Side-chain replacements in a minibinder against multiprotein-bridging factor 1

The target is multiprotein-bridging factor 1 from Hypocreomycetidae: MPEQQRLASIGANVDTRLPLHCSLLFQAKTSKNLTFAQIAEHLGRSEVACAALFYGQAQASNGDVDKLSELLGVNRDDLAEQMTAFPNRVIQNYGYAYKAVMNEKFGDGIMSGVCFKTDVDKEVDENGAAWAVITMKGKW

The starting binder has 83 residues: GERIVEEIRGRSTKENVEFFRKFVEDLLKKNPDLDITVTVEAEEDEEGKYNVTLTVEVDDPSPPAMAVALAIIIVFALMTEPQ

The predicted pose of the binder on its target:
């Protein structure tokens, strides 16, 4: 018996604010019954990076657009200009990308504050570039 | 613009709201030079859950300020049910 797959849903308030190309991506993802894990594997990107593309919070390469167009059956011309441009920053939509991946992987839920551990740190690499490091561990 | 304001709403437990307020407080204390304002407004409902409104305001955003704002918003999204 095939395993049922949990697919992240978009809240109504978020859906009305997303660019058209994001809505096309989500509609196609649902139609093809694909999880972010499956799409991410196809792209060679992490699950959250993939979800961020769907929420308009990450910049796609031309290769990403090609793979998404082929995988999802969405016309490349409907995706390319918007997806390869610098994203219009809406930070809360990046938070939704994380939640969508968690919901698909573990089921609908929230993180419990009882055992939750999280830190925000800075690392500087050998070239002097600064990196933000966010760690999270908790029960869902 | 040079000013970013994000408002996000969620519903959560009392313990999650208490954790989140402490998390934000501690994070901002570790980063006192960042020009970030965070407001957490919570109203208890009939079931003992809380309807929470988070506002994050970043004046003159820098990469560190944006990283902290992002962390706050990600943690909020993970600890609440969207409204």

The site on the target includes a helical stretch from I91 to M102, a loop through I110 to F116, and strand residues such as T118, V120, I134 and M136. The binder lays its second helix across this largely hydrophobic surface. Its first helix meets the target's loop and strand, and its first strand runs past target V90 to Q92.

Every structure and binding outcome here comes from computation, and none has been measured. Each variant is built on and compared with the template, meaning the best design so far, initially the starting binder. Replacements always refer to the binder.

1. With E6R and A67F, predicted binding is greatly reduced. In the template, E6 on the first strand hydrogen-bonds to target Q92 and the backbone of I91 and Q92, while A67 on the second helix only grazes target A132 and I134. The variant has no reliable pose, so the charge reversal and the added bulk remain untested explanations.

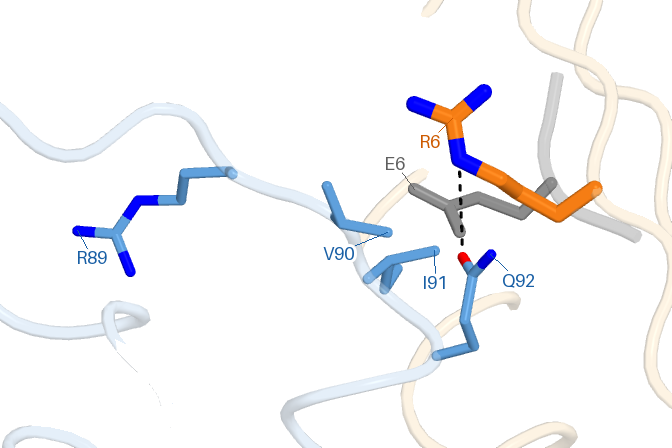
E6R beside target R89, V90, I91 and Q92, with the old side chain gray, the new one orange and target residues blue. Throughout, dashed lines are the polar contacts of just the one model drawn; a bond that most other predictions lack is treated as absent in the text.

2. A67I with L70F, both in the second helix, is computed to be unfavorable. I67 now rests against target A132, and F70 keeps the leucine's partners, target I91 and Y94. However, binder M66 loses target I91, so the larger side chains may displace a neighbor as they fill space.

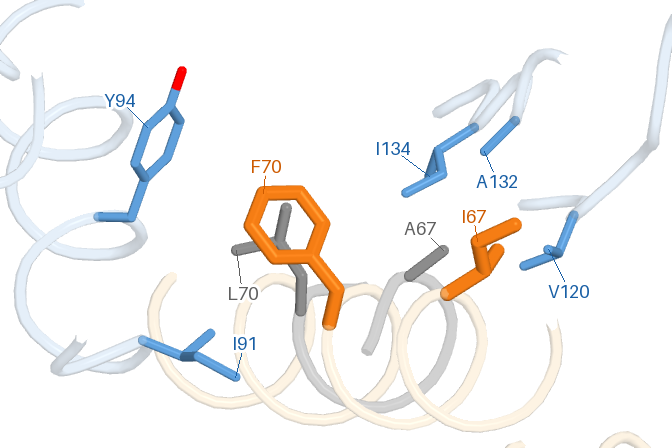
L70F and A67I near target I91, Y94, V120, A132 and I134.

3. Predicted binding is sharply reduced by N16W and L78M. N16, on the first helix, normally hydrogen-bonds to the backbone of target M111 and G113. L78, on the second, nestles among target Y98, K99, M111, M136 and W140. Tryptophan lacks the amide and methionine lacks leucine's branched shape, but no dependable pose shows which matters.

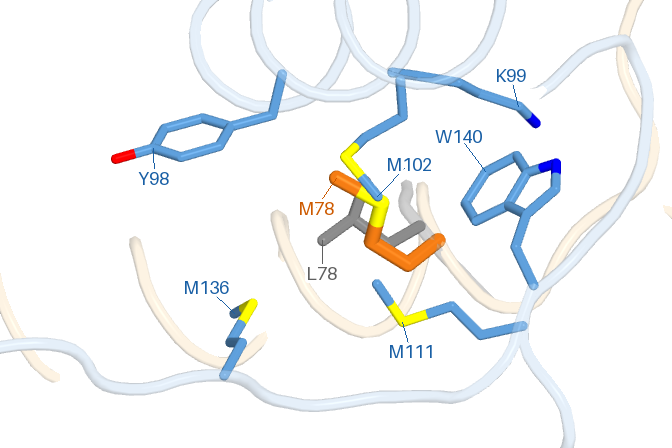
L78M among target Y98, K99, M102, M111, M136 and W140.

4. The combination of E15Q and L78R is computed to be very unfavorable. E15, on the first helix, has no stable contact to lose. Putting a charge in L78's hydrophobic pocket is the likelier problem, although the model cannot place this binder with confidence.

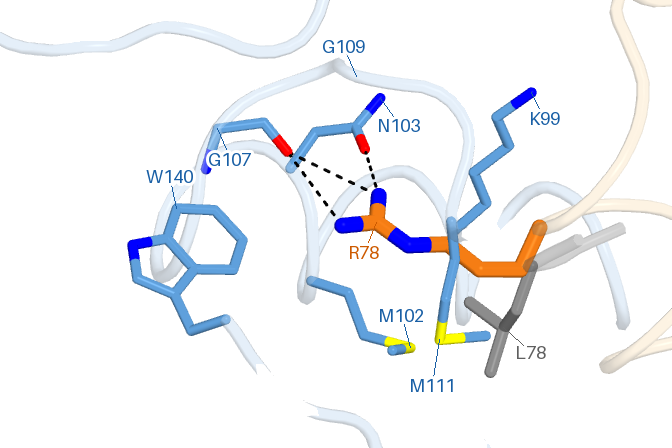
L78R with target K99, M102, M111 and W140 among the surrounding residues.

5. F19H and M79L leave predicted binding much reduced. Both original residues, one on each helix, lie against target F116, and neither replacement does. H19 also gives up target T118 and sits by G113 and V114, while L79 moves to target M111. Binder L78 loses target M136 and W140, suggesting that the disturbance reaches its pocket.

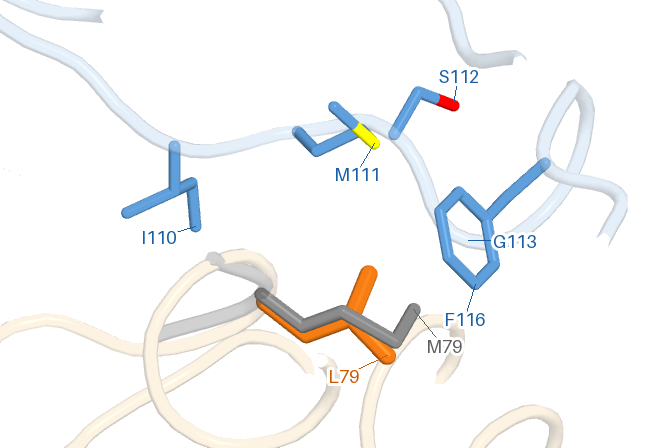
M79L beside target I110, M111, S112, G113 and F116.

6. For E6D with A71L, predicted binding is strongly reduced. The shorter D6 keeps the backbone hydrogen bonds but loses the one to target Q92's side chain. A71, on the second helix, fits against target I134, whereas the larger leucine only skims it. Binder L27 and L78 lose target V120 and M136, respectively, as though the helices were being pushed away.

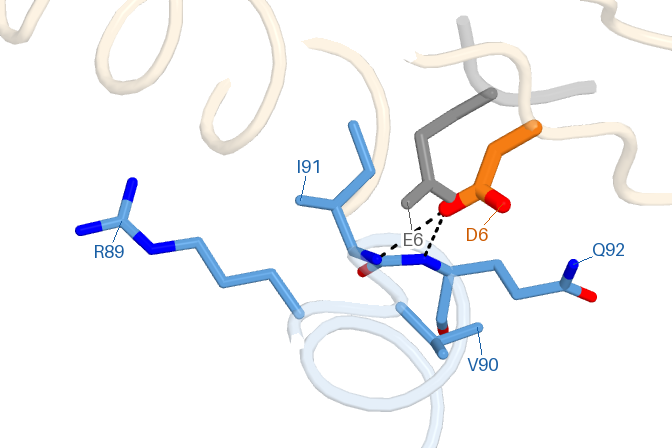
E6D next to target R89, V90, I91 and Q92.

7. E6D, this time with F19R, is computed to be highly unfavorable. No trustworthy pose emerges. Arginine would put a flexible, charged chain where a ring covers target G113, F116 and T118, but its effect cannot be separated from that of shortening E6.

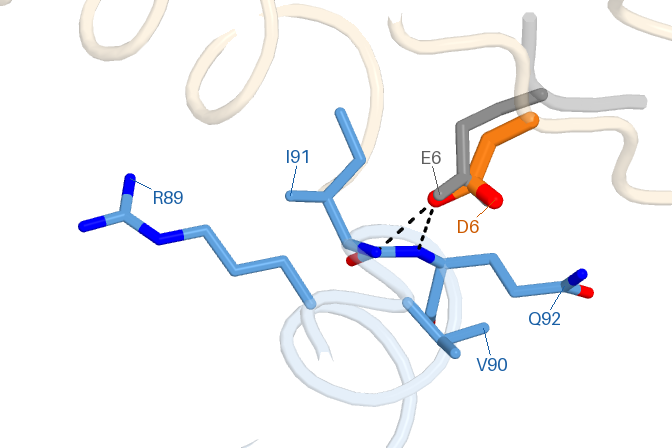
E6D shown with target R89 to Q92.

8. Replacing F19 and L27 in the first helix, as F19W and L27M, greatly reduces predicted binding. W19 retains target G113 and F116 and adds a hydrogen bond to the G113 backbone, but loses T118. M27 still touches target V120. The binder's tail also lets go of target K99 and N13, though these modest changes hardly explain so large a drop.

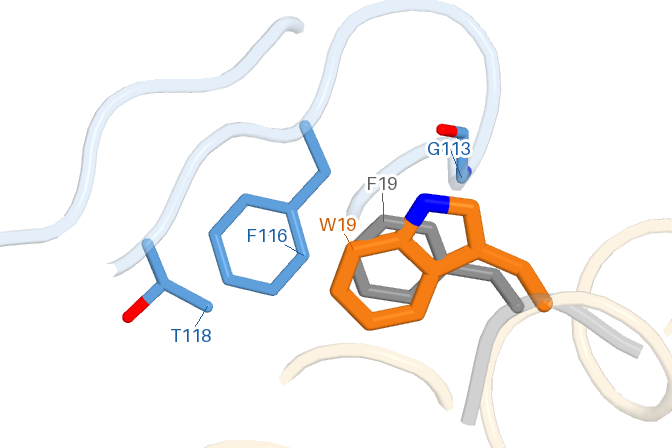
F19W against target G113, F116 and T118.

9. F19M plus A71Y is computed to be very unfavorable. M19 keeps only target G113. Y71 looks productive, hydrogen-bonding to target T118 and adding packing on T118, V120 and M136. Yet binder L27 loses target V120, and L78 loses target M136 and W140, so the tyrosine may gain its contacts at their expense.

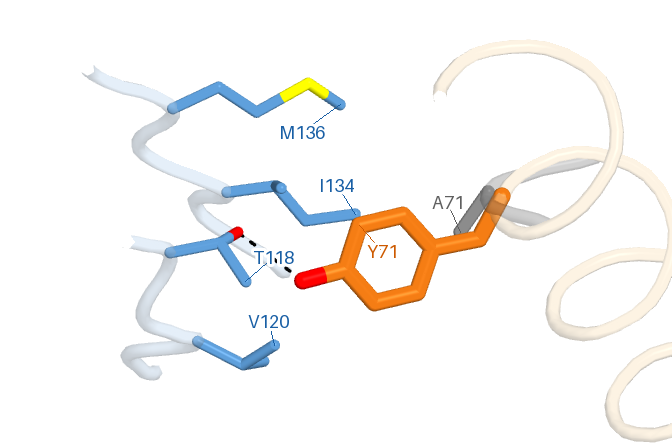
A71Y among target T118, V120, I134 and M136.

10. Predicted binding is heavily reduced with E15F and N16Q. F15 gains target G113 and V114, while Q16 preserves the asparagine's hydrogen bonds and reaches target I110. The losses are distant: binder L70 leaves target I91, and the tail leaves target K99 and N13. The local contacts do not explain this result.

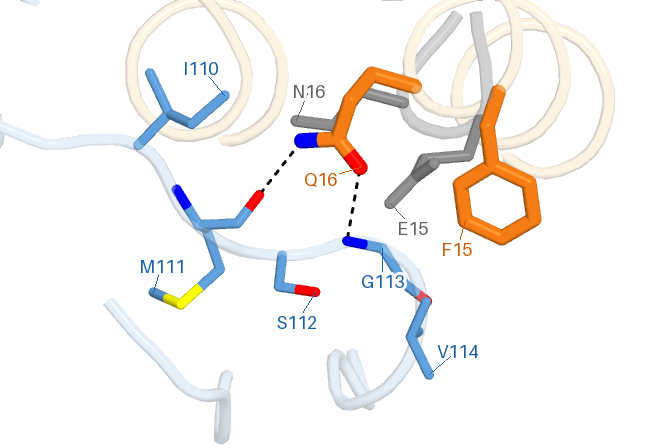
N16Q and E15F along target I110, M111, S112, G113 and V114.

11. E6M and F23M together are computed to be strongly unfavorable. M6 packs against target I91 and Q92 but cannot reproduce the carboxylate's hydrogen bonds. On the first helix, M23 no longer holds target T118 as the ring did. Binder F19 and L78 also lose target F116 and M136, respectively, so polar and hydrophobic contacts both suffer.

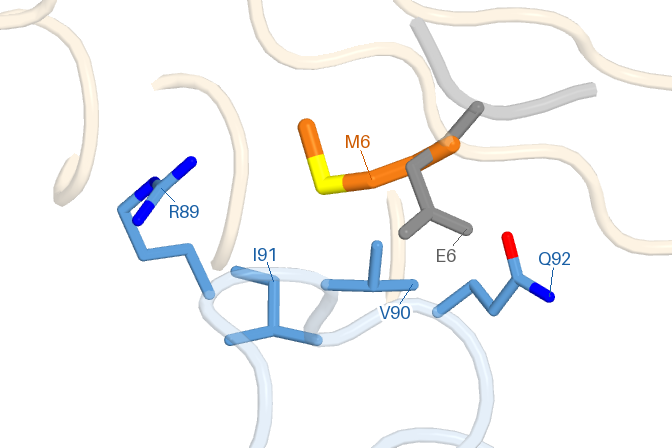
E6M beside target R89, V90, I91 and Q92.

12. With E7K and L70R, predicted binding is reduced. R70 still lies along target I91 and Y94, presumably using its hydrocarbon portion. K7 loses the backbone hydrogen bond that E7 makes to target Q92, and neighboring E6 loses its bonds to the target backbone. Since lysine has the same backbone as glutamate, this suggests that the strand shifts.

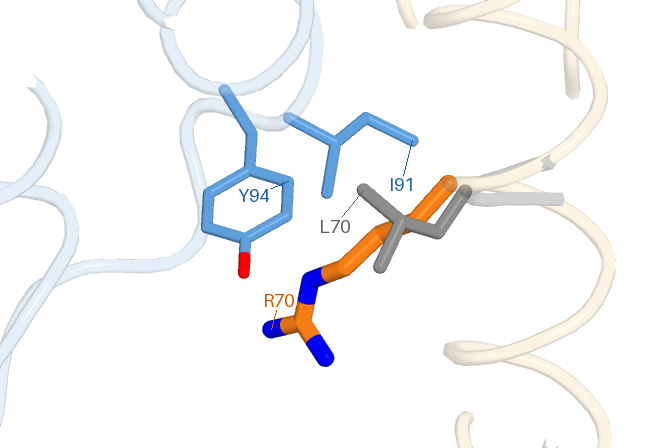
L70R next to target I91 and Y94.

13. F23Y with A71I gives greatly reduced predicted binding. Each keeps its partner, target T118 and I134, respectively. Once again, binder L27 loses target V120 and L78 loses target M136, here along with W140. The V120 and M136 losses accompany leucine, tyrosine and isoleucine at 71, suggesting limited room there, although each variant carries another replacement.

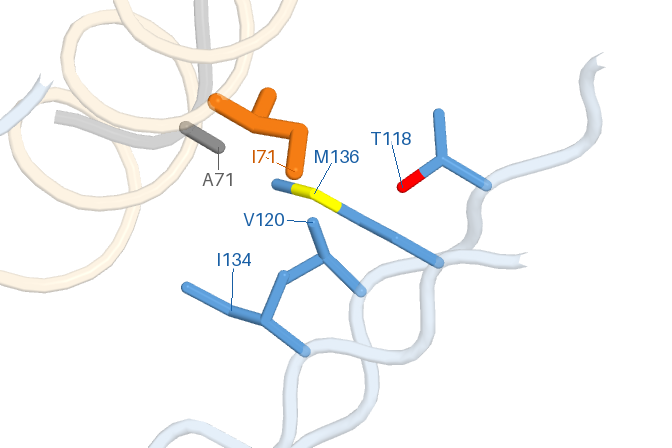
A71I among target T118, V120, I134 and M136.

14. E7D with A77V improves predicted binding. D7 keeps the backbone hydrogen bond to target Q92. On the second helix, V77 retains alanine's contact with target G95 and backbone bond to K99, and adds packing against Y96 and K99, though binder P82 loses K99. Valine plausibly fills spare room, but the credit belongs to the pair. Both replacements enter the template.

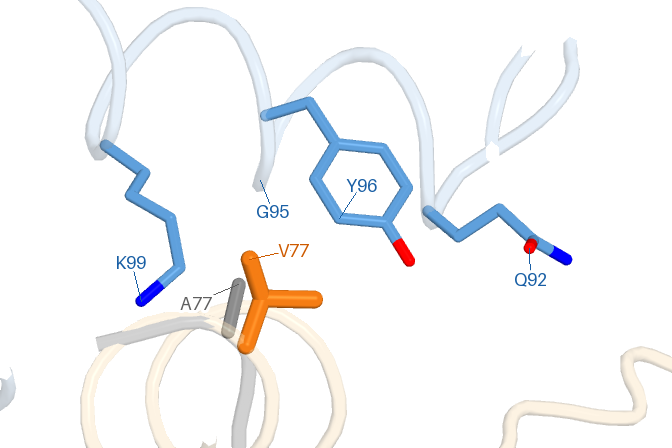
A77V facing target Q92, G95, Y96 and K99.

15. On this template, E6D and I8L are computed to be unfavorable. L8 touches target Q92 just as isoleucine does. D6, however, scarcely reaches target I91 and Q92, and D7 loses its backbone hydrogen bond. Together with the earlier E6D variants, this suggests that aspartate is too short to reproduce all of glutamate's interactions.

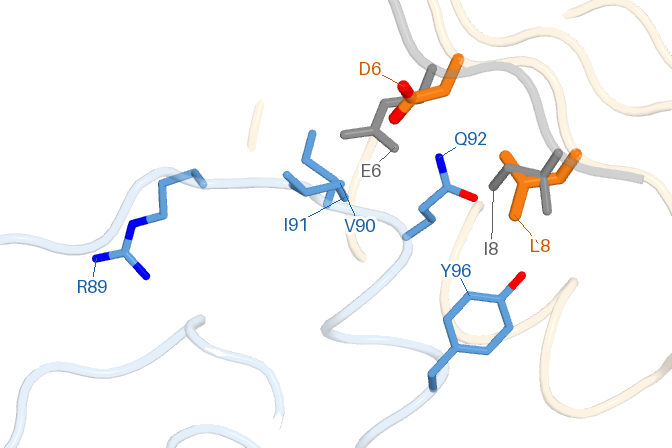
E6D and I8L near target R89, V90, I91, Q92 and Y96.

16. Predicted binding is improved by E15R and I73T. R15 packs against target V114, where glutamate had no lasting contact. T73, on the second helix, keeps target I91 and Q92 with a smaller, more polar side chain that may suit the neighboring glutamine. Binder L70 loses target I91 despite the gain. Neither replacement is tested alone, and both are carried forward.

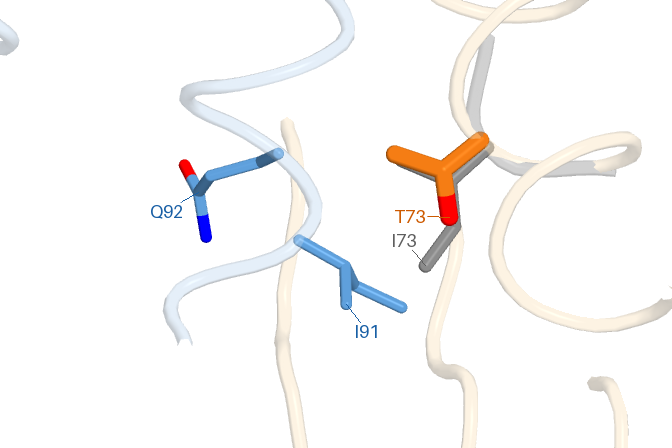
I73T against target I91 and Q92.

17. D7N with N16I is computed to be very unfavorable. N7 loses the backbone bond to target Q92. I16 has no polar side chain to bond with the backbone of target M111 and G113, and merely brushes I110. Binder R15, F19 and L78 lose target V114, T118 and M136, respectively, consistent with N16 helping to position the first helix.

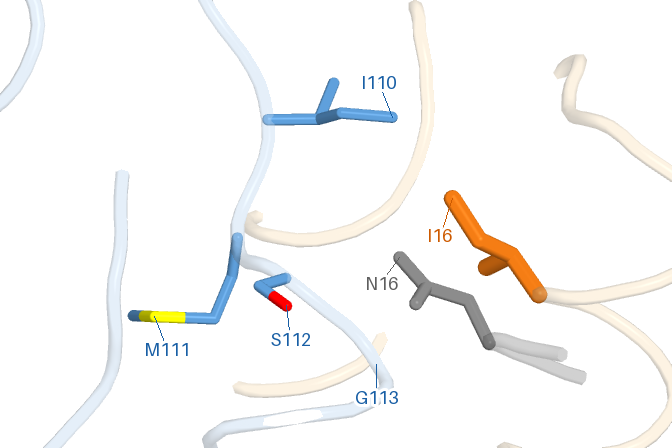
N16I beside target I110, M111, S112 and G113.

The best design overall is variant 16, which carries E7D, E15R, I73T and A77V and has a confidently predicted interface: GERIVEDIRGRSTKRNVEFFRKFVEDLLKKNPDLDITVTVEAEEDEEGKYNVTLTVEVDDPSPPAMAVALAITIVFVLMTEPQ

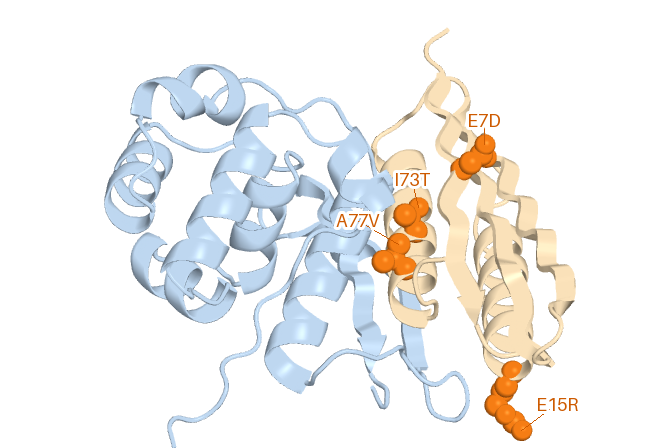
The final complex, with the target pale blue, the binder pale orange and side chains that differ from the start as orange spheres.

Because all replacements come in pairs, preferences at single positions are inferences. The predictions favor a hydrophobic center with binder L78 seated among target Y98, K99, M136 and W140, supported by I74, V75 and M79. They also favor phenylalanines at 19 and 23 over target F116 and T118, with L27 reaching target V120. Small side chains suit the rest of the second helix: alanine at 71, threonine at 73 and valine at 77.

At the edges, the predictions favor glutamate at 6 and asparagine at 16 for hydrogen bonds to the target backbone, aspartate at 7 with its backbone bonded to target Q92, and arginine at 15 beside target V114. They argue against bulk at 71, charge at 78, replacing F19, and shortening or removing the carboxylate at 6. Above all, avoid gaining a local contact while pulling L78 off target M136, a loss seen only in variants with greatly reduced predicted binding.